The surface this binder covers, on an HTH gntR-type domain-containing protein from unclassified Planctomycetota, consists of a short strand, parts of nearby helices and the adjoining loops. It offers backbone for hydrogen bonding, several leucines and a scattering of charged side chains.

Target sequence: MGPNVLITLDLRDQTPIYEQLVESIKELVNRGELRPGDSLPTVRQLAQDLAVNLNTVARAYRELANQGILSVRQGRGASVVSARARYGPAEKESLRKKVRRLVNEALSLGVSSRELHAMLDSELSRLTEGGK

Starting minibinder, 88 residues: SPRRARLGPFRQTADGRTSILWVTLVEEEDDAERRLRYTLRILDAAGNVIGAARFDADADPDEIRRALDRVPPLTEDAARRILDAIRQ

Here is the predicted structure of the unmutated complex.
């Protein structure tokens, strides 16, 4: 996803829309484009702008609030409260399992260790390019 | 090409004040010409539309830039960043 994109409705992506919103908001925060104190569009406004179910947007905002990135206040919308998600032993283990799944899939596709490292470096560079 | 997108945030500083803008991009069929066009709306942080532009879905970057140049109150930097976000 390019810089300064909250969401593009893409029929080719089979990822649920709420997951796309969660990942996009995390990317904007990781890039420094969304910062603590910034306001996000309200659930109602964003759902209307995208022509999607209001519960889809609400679910995405709730998930980000559960991770400690957003504060969601009824009638006042959402704001960024932290540039970093909550990170403890459970989150570390969850991340390790996702890395394991990625590695297993990459090996199954015949991706070399060198190519996998290059992919990781490229993604890290992409996400830190505009935000420091 | 997307049928709908929400772009942003776009920060711009003018006269020592920093504001946050958002952009909606909606693909629409032009009834008179039976061709696809984008309607772009620029929103302030409260969600108010403060500007709009229209361009053909196949418009080149220069045409899009000229449309954005007619939309006050964008700074040159904000217009450039919006153009970059539109171009996939």
């Amino acid at each position: 996803m390019g810089p300064n994109v909250l969401i593009t409705l893409d029929l080719r992506d089979q990822t649920p829309i709420y997951e796309q919103l969660v990942e996009s908001i995390k990317e904007l925060v990781n890039r420094g484009e969304l910062r603590p104190g910034d306001s996000l569009p309200t659930v109602r406004q964003l759902a209307q702008d995208l022509a999607v179910n209001l519960n889809t947007v609400a679910r995405a905002y709730r998930e980000l609030a559960n991770q400690g990135i957003l504060s969601v206040r009824q009638g006042r919308g959402a704001s960024v409260v932290s540039a970093r998600a909550r990170y403890g032993p459970a989150e570390k283990e969850s991340l390790r399992k996702k890395v394991r799944r990625l590695v297993n899939e990459a090996l199954s596709l015949g991706v070399s260790s060198r190519e996998l490292h290059a992919m990781l470096d490229s993604e890290l560079s992409r996400l830190t390019e505009g935000g420091k | 090409s997307p049928r709908r997108a929400r772009l942003g945030p776009f920060r711009q500083t003018a006269d020592g004040r920093t504001s946050i803008l958002w952009v909606t991009l909606v693909e629409e069929e032009d009834d008179a010409e039976r061709r696809l066009r984008y309607t772009l709306r620029i929103l302030d942080a409260a969600g108010n539309v403060i500007g709009a532009a229209r361009f053909d879905a196949d418009a080149d970057p220069d045409e899009i830039r000229r449309a954005l140049d007619r939309v006050p109150p964008l700074t040159e930097d904000a217009a450039r960043r919006i153009l970059d976000a539109i171009r996939q």

All structures and binding effects here are computed predictions, so experiments might show something different.

Each mutant is compared with the baseline, the best design so far. Swaps are always in the binder.

## Mutant 1: G47P

Does G47P undermine the starting design's predicted binding? Yes, severely. The binder's G47 sits in a loop and only grazes target Q45, yet with proline no reliable complex emerges. So faint a contact cannot explain the loss; perhaps the loop needs a backbone shape that proline's ring forbids.

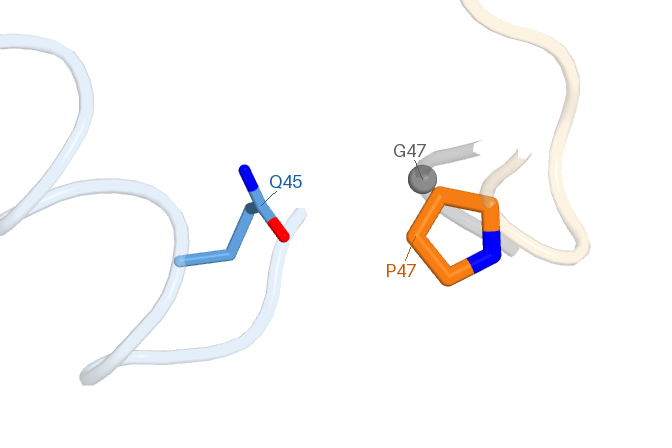
G47P overlaid on the earlier pose near target Q45, with the old residue gray, the new one orange and the target's blue. Only one of the repeated predictions is pictured each time, with dashes for its possible hydrogen bonds; some don't hold up in repeat predictions, and the text doesn't count them.

## Mutant 2: P2M

Would P2M tighten or loosen the modelled grip? Loosen it greatly. Proline in the binder's first strand rests against target T8, whereas the methionine version finds no dependable placement. Proline's rigidity may help to organize this end of the chain.

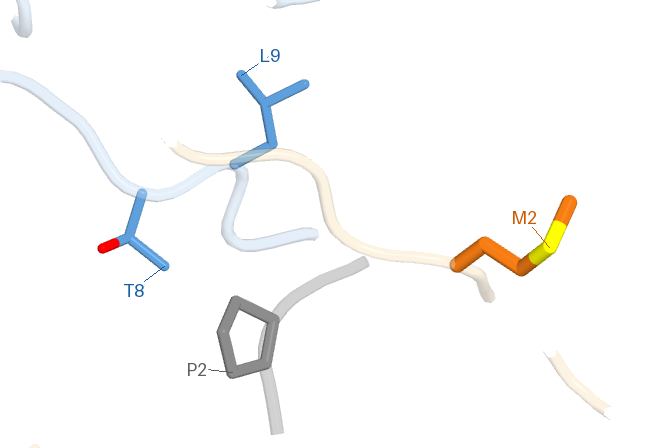
P2M overlaid on the earlier pose beside target T8 and L9.

## Mutant 3: L7K

Does L7K weaken or strengthen predicted binding? It weakens it sharply. The first-strand leucine lies against target V5, and with lysine the binding arrangement becomes uncertain. A charge is probably costly in this nonpolar setting.

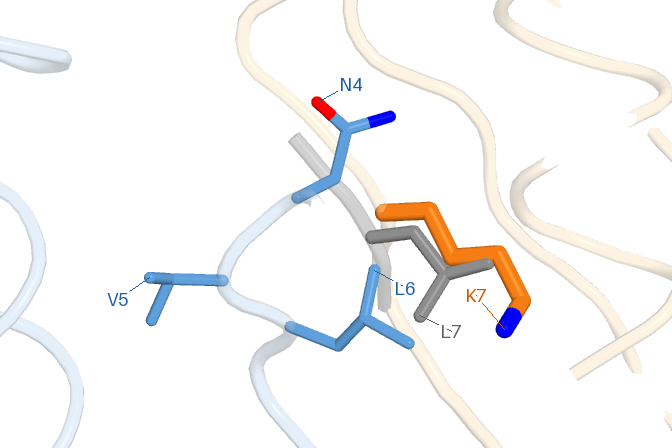
L7K beside target N4, V5 and L6.

## Mutant 4: R6M/L7W/I20H

A quick check on R6M/L7W/I20H: gain, loss or wash? A large predicted loss. The binder's R6 pairs its backbone with target L6 and I7 and forms a salt bridge to D49. Binder L7 meets target V5, and I20, in the second strand, meets target D38. The mutant has no trustworthy pose. Lost charge or added bulk could be responsible, but the swaps cannot be separated.

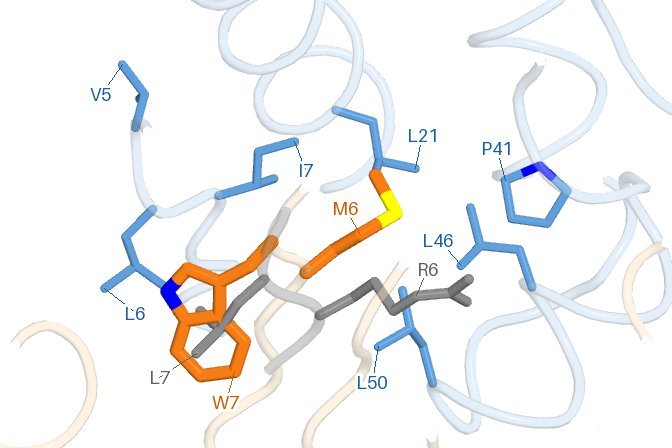
R6M/L7W among target V5, L6, I7, P41 and L46.

## Mutant 5: R3V

Does R3V undermine what the baseline already does well? No, it is predicted to build on it, and becomes the new baseline. Arginine only brushes target L9 and L11, and valine holds no steady contact, but the binder shifts. The backbone hydrogen bond to target L9 passes from binder R4 to A5, binder L7 gains one with target I7, and binder R6 now meets target T8. R4 also releases target D49 and L50.

Valine's branched side chain favors strand geometry, so it may help by encouraging this new pairing of strands.

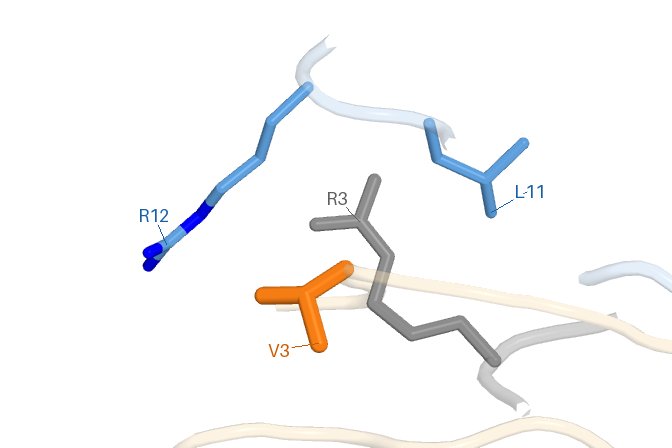
R3V near target L11 and R12, with the old binder overlaid on the new pose.

## Mutant 6: A46D

Would A46D tighten or loosen the predicted hold? Neither, likely, and the swap is not kept. Alanine and aspartate alike only skim target S39 from a binder loop, although binder V23 loses touch with target L6. The new charge can presumably stay in water.

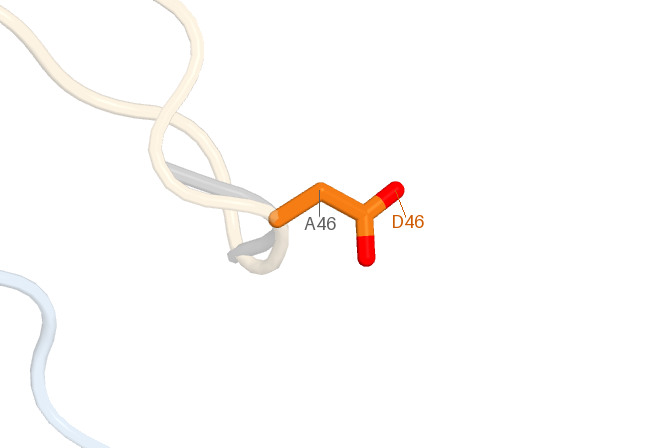
A46D, with no target residue close enough to draw.

## Mutant 7: R54Q

Does R54Q weaken or strengthen computed binding? It weakens it greatly. From the binder's fourth strand, R54 forms a salt bridge with target D49; with glutamine, no convincing complex appears. Glutamine can hydrogen-bond but is neutral, which suggests that the charge matters in this baseline.

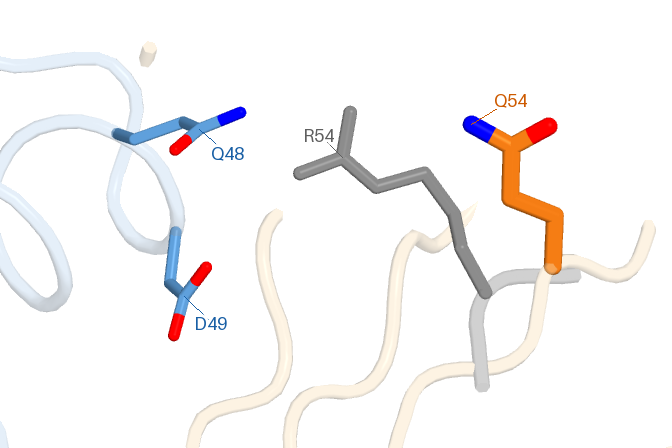
R54Q overlaid on the earlier pose near target Q48 and D49.

## Mutant 8: R6L

Is R6L a gain, a loss or a wash? A heavy predicted loss. Arginine lies against target L6 and T8, while leucine meets I7 and L46 and bonds to I7 through its backbone. The binder shifts: its A5 and L7 lose their backbone bonds, and its R4 pairs with target L9 again. Undoing the pairing that arrived with R3V plausibly costs more than the new nonpolar contacts repay.

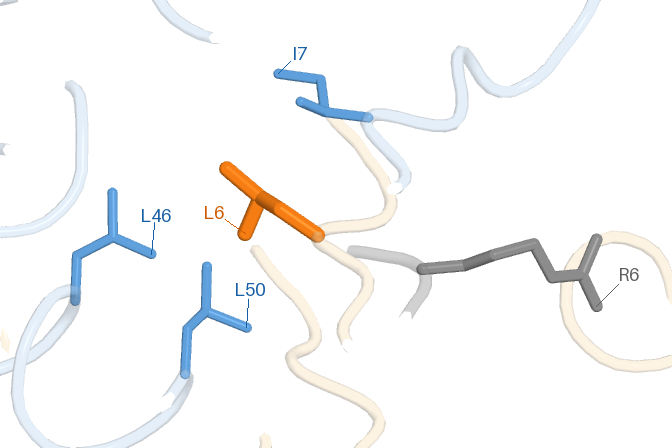
R6L near target I7, L46 and L50, with the old binder overlaid on the new pose.

## Mutant 9: R4V

Does R4V undermine the baseline's modelled binding? Yes, badly. In this baseline, first-strand R4 has only glancing contact with target L9 and L11, yet the valine version cannot be placed reliably. The contacts do not explain this result.

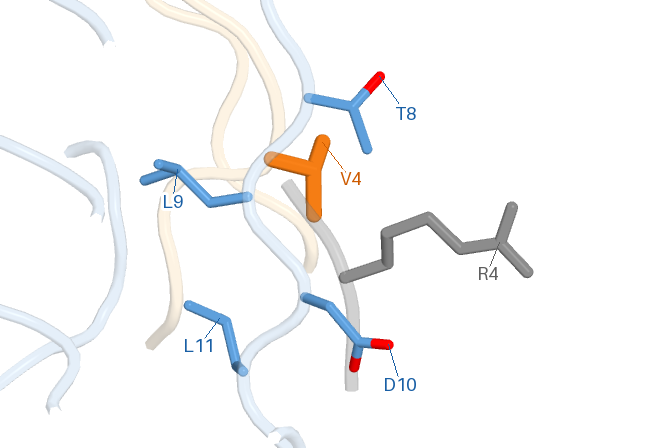
R4V overlaid on the earlier pose along target T8, L9, D10 and L11.

## Mutant 10: A5E/R6D/V23A

Would A5E/R6D/V23A tighten or loosen the expected grip? Loosen it drastically. Binder A5 pairs with target L9, R6 lies against target L6 and T8, and second-strand V23 also touches L6. No credible pose remains after the swaps. Two new acids may sit poorly near the target's leucines, and alanine offers less packing surface than valine, but no single swap can be blamed.

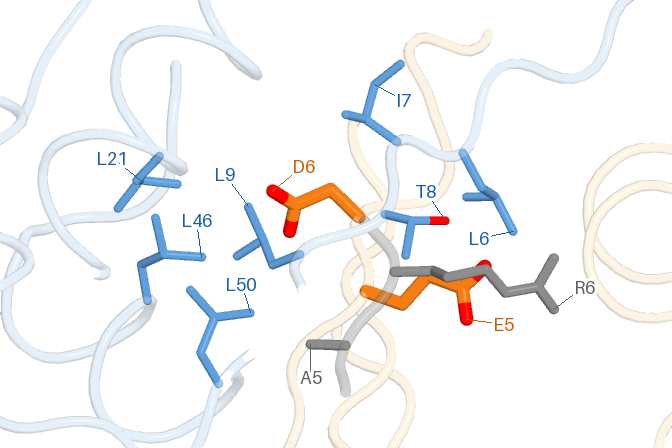
A5E/R6D overlaid on the earlier pose near target L6, I7, T8 and L9.

## Mutant 11: P9V/T39S/V71A

Does P9V/T39S/V71A weaken or strengthen predicted binding? It strengthens it, and all three swaps join R3V in the baseline. First-strand P9 rests against target L28, E33 and L34, whereas V9 makes a backbone hydrogen bond to target N4. In the third strand, T39S gives up contact with target D49, and loop position 71 has no lasting contact before or after.

Elsewhere, binder S1 gains a hydrogen bond to target R12, and binder F10 trades target V5 for N4. Replacing proline frees a backbone NH and may let the strand settle better, though the credit belongs to the three swaps together.

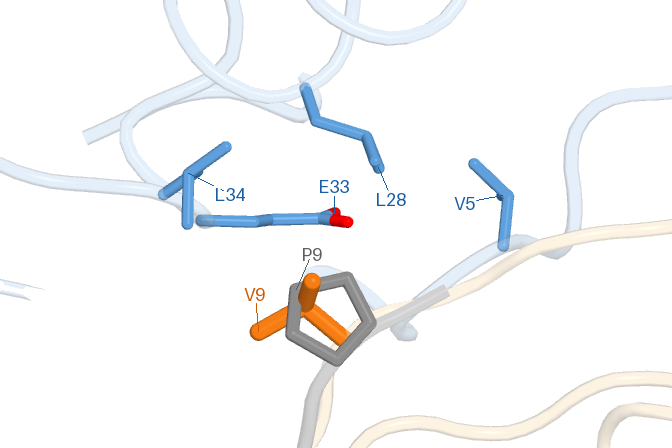
P9V near target V5, L28, E33 and L34.

## Mutant 12: R11H

A quick check on R11H: gain, loss or wash? A large computed loss, with no dependable pose. The binder's first-strand R11 hydrogen-bonds to the backbone of target E33 and forms a salt bridge with D38, despite lying against the positive R35. Histidine is shorter and mostly neutral, so it probably cannot maintain both links.

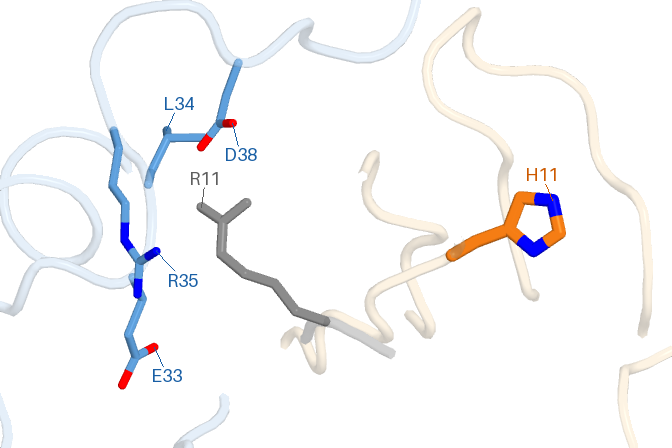
R11H overlaid on the earlier pose beside target E33, L34, R35 and D38.

## Mutant 13: A5R/R6L/I86V

Does A5R/R6L/I86V undermine the baseline? No, it keeps pace in the predictions, but is not carried forward. Binder R5 retains the backbone bond to target L9 and adds hydrogen bonds to the backbones of L50 and A51. Leucine at position 6 keeps arginine's contacts with target L6 and T8. Meanwhile I86V, in the second helix, loses target L6, and binder S1 and V9 lose their hydrogen bonds.

Gains and losses may cancel. R6L is tolerated here with the strand pairing intact, so its effect seems to depend on the surrounding sequence.

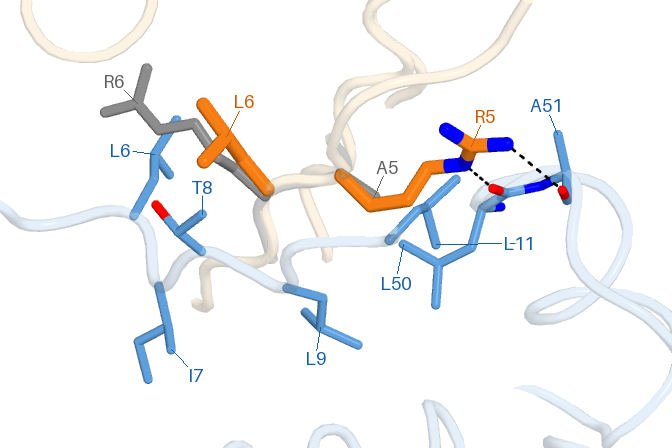
A5R/R6L near target L6, T8, L9, L50 and A51.

## Mutant 14: L25I/V26L/E29S

Would L25I/V26L/E29S tighten or loosen the modelled grip? Probably neither, so the baseline stands. Along the binder's second strand, position 25 still just grazes target L6, position 26 moves from target L50 to A51, and position 29 loses its salt bridge to target R12. New nonpolar contacts, including binder W22 with target L28, may compensate.

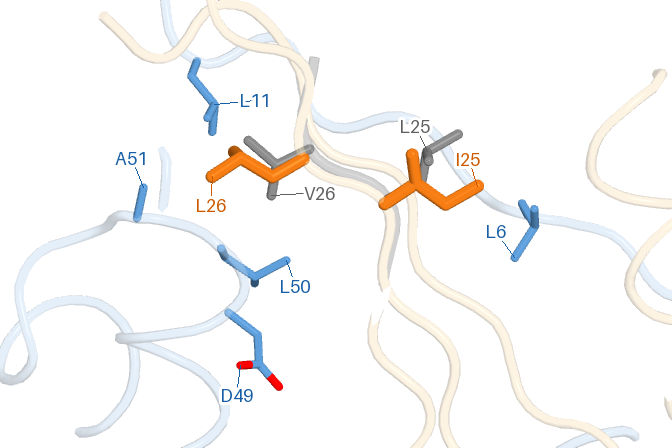
L25I/V26L near target L6, L50 and A51.

## Mutant 15: A5L/G8R/R11K

Does A5L/G8R/R11K weaken or strengthen expected binding? It weakens it greatly. Binder L5 keeps the backbone bond to target L9 and reaches L50, while R8 lies against target N4 and L6, where glycine made little contact. Binder K11 preserves the salt bridge to target D38 but loses the bond to E33, and remains near the positive R35. Binder S1 and V9 also lose their hydrogen bonds. Charge alone may be insufficient at position 11, although R11K is not tested by itself.

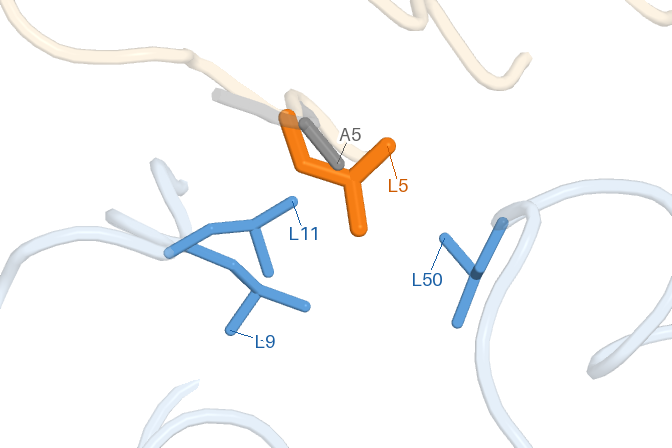
A5L beside target L9, L11 and L50.

## Mutant 16: R4Q/A5V/R6V

Is R4Q/A5V/R6V a gain, a loss or a wash? A predicted loss. Binder Q4 still meets target T8, and V5 stays paired with target L9 while adding L50. Binder V6 keeps target L6 but no longer reaches T8. The hydrogen bonds from binder S1 and V9 disappear too, and the added packing apparently falls short of replacing what is lost.

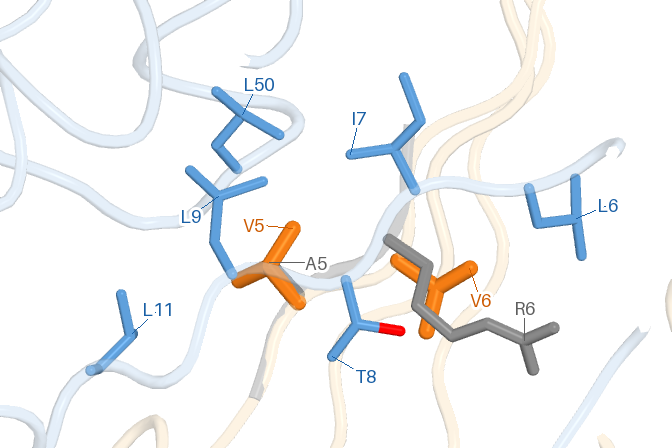
A5V/R6V near target L6, T8, L9, L11 and L50.

## What the target wants

The best design is mutant 11, carrying R3V/P9V/T39S/V71A. It is predicted to bind far better than the start, with a confidently modelled interface.

Final sequence: SPVRARLGVFRQTADGRTSILWVTLVEEEDDAERRLRYSLRILDAAGNVIGAARFDADADPDEIRRALDRAPPLTEDAARRILDAIRQ

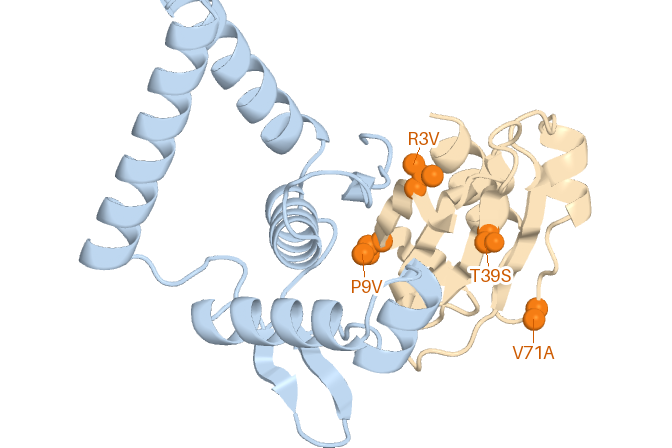
The final complex, with the target pale blue, the binder pale orange and side chains that differ from the start as orange spheres.

The predictions favor a first strand whose backbone pairs binder positions 3, 5 and 7 with target L11, L9 and I7. Valine suits position 3, nonpolar leucine suits 7, and valine at 9 does well alongside T39S/V71A. Position 5 keeps its pairing with several side chains, while arginine is the safest choice at 6.

Around that strand, they favor arginine at binder position 11, reaching target E33 and D38, and positive charge near target D49, supplied in the final pose by binder R41. The binder's aromatic W22 covers target L34, L40 and P41, with nonpolar L43 also meeting P41, though neither is tested by a swap.

The predictions argue against proline at binder position 47, lysine at 7, histidine at 11, and the swaps P2M, R4V and R54Q. Combinations that put acids at 5 and 6 or lysine at 11 also fare poorly. Extra nonpolar contact is a doubtful bargain when it costs the strand pairing or the hydrogen bonds around it.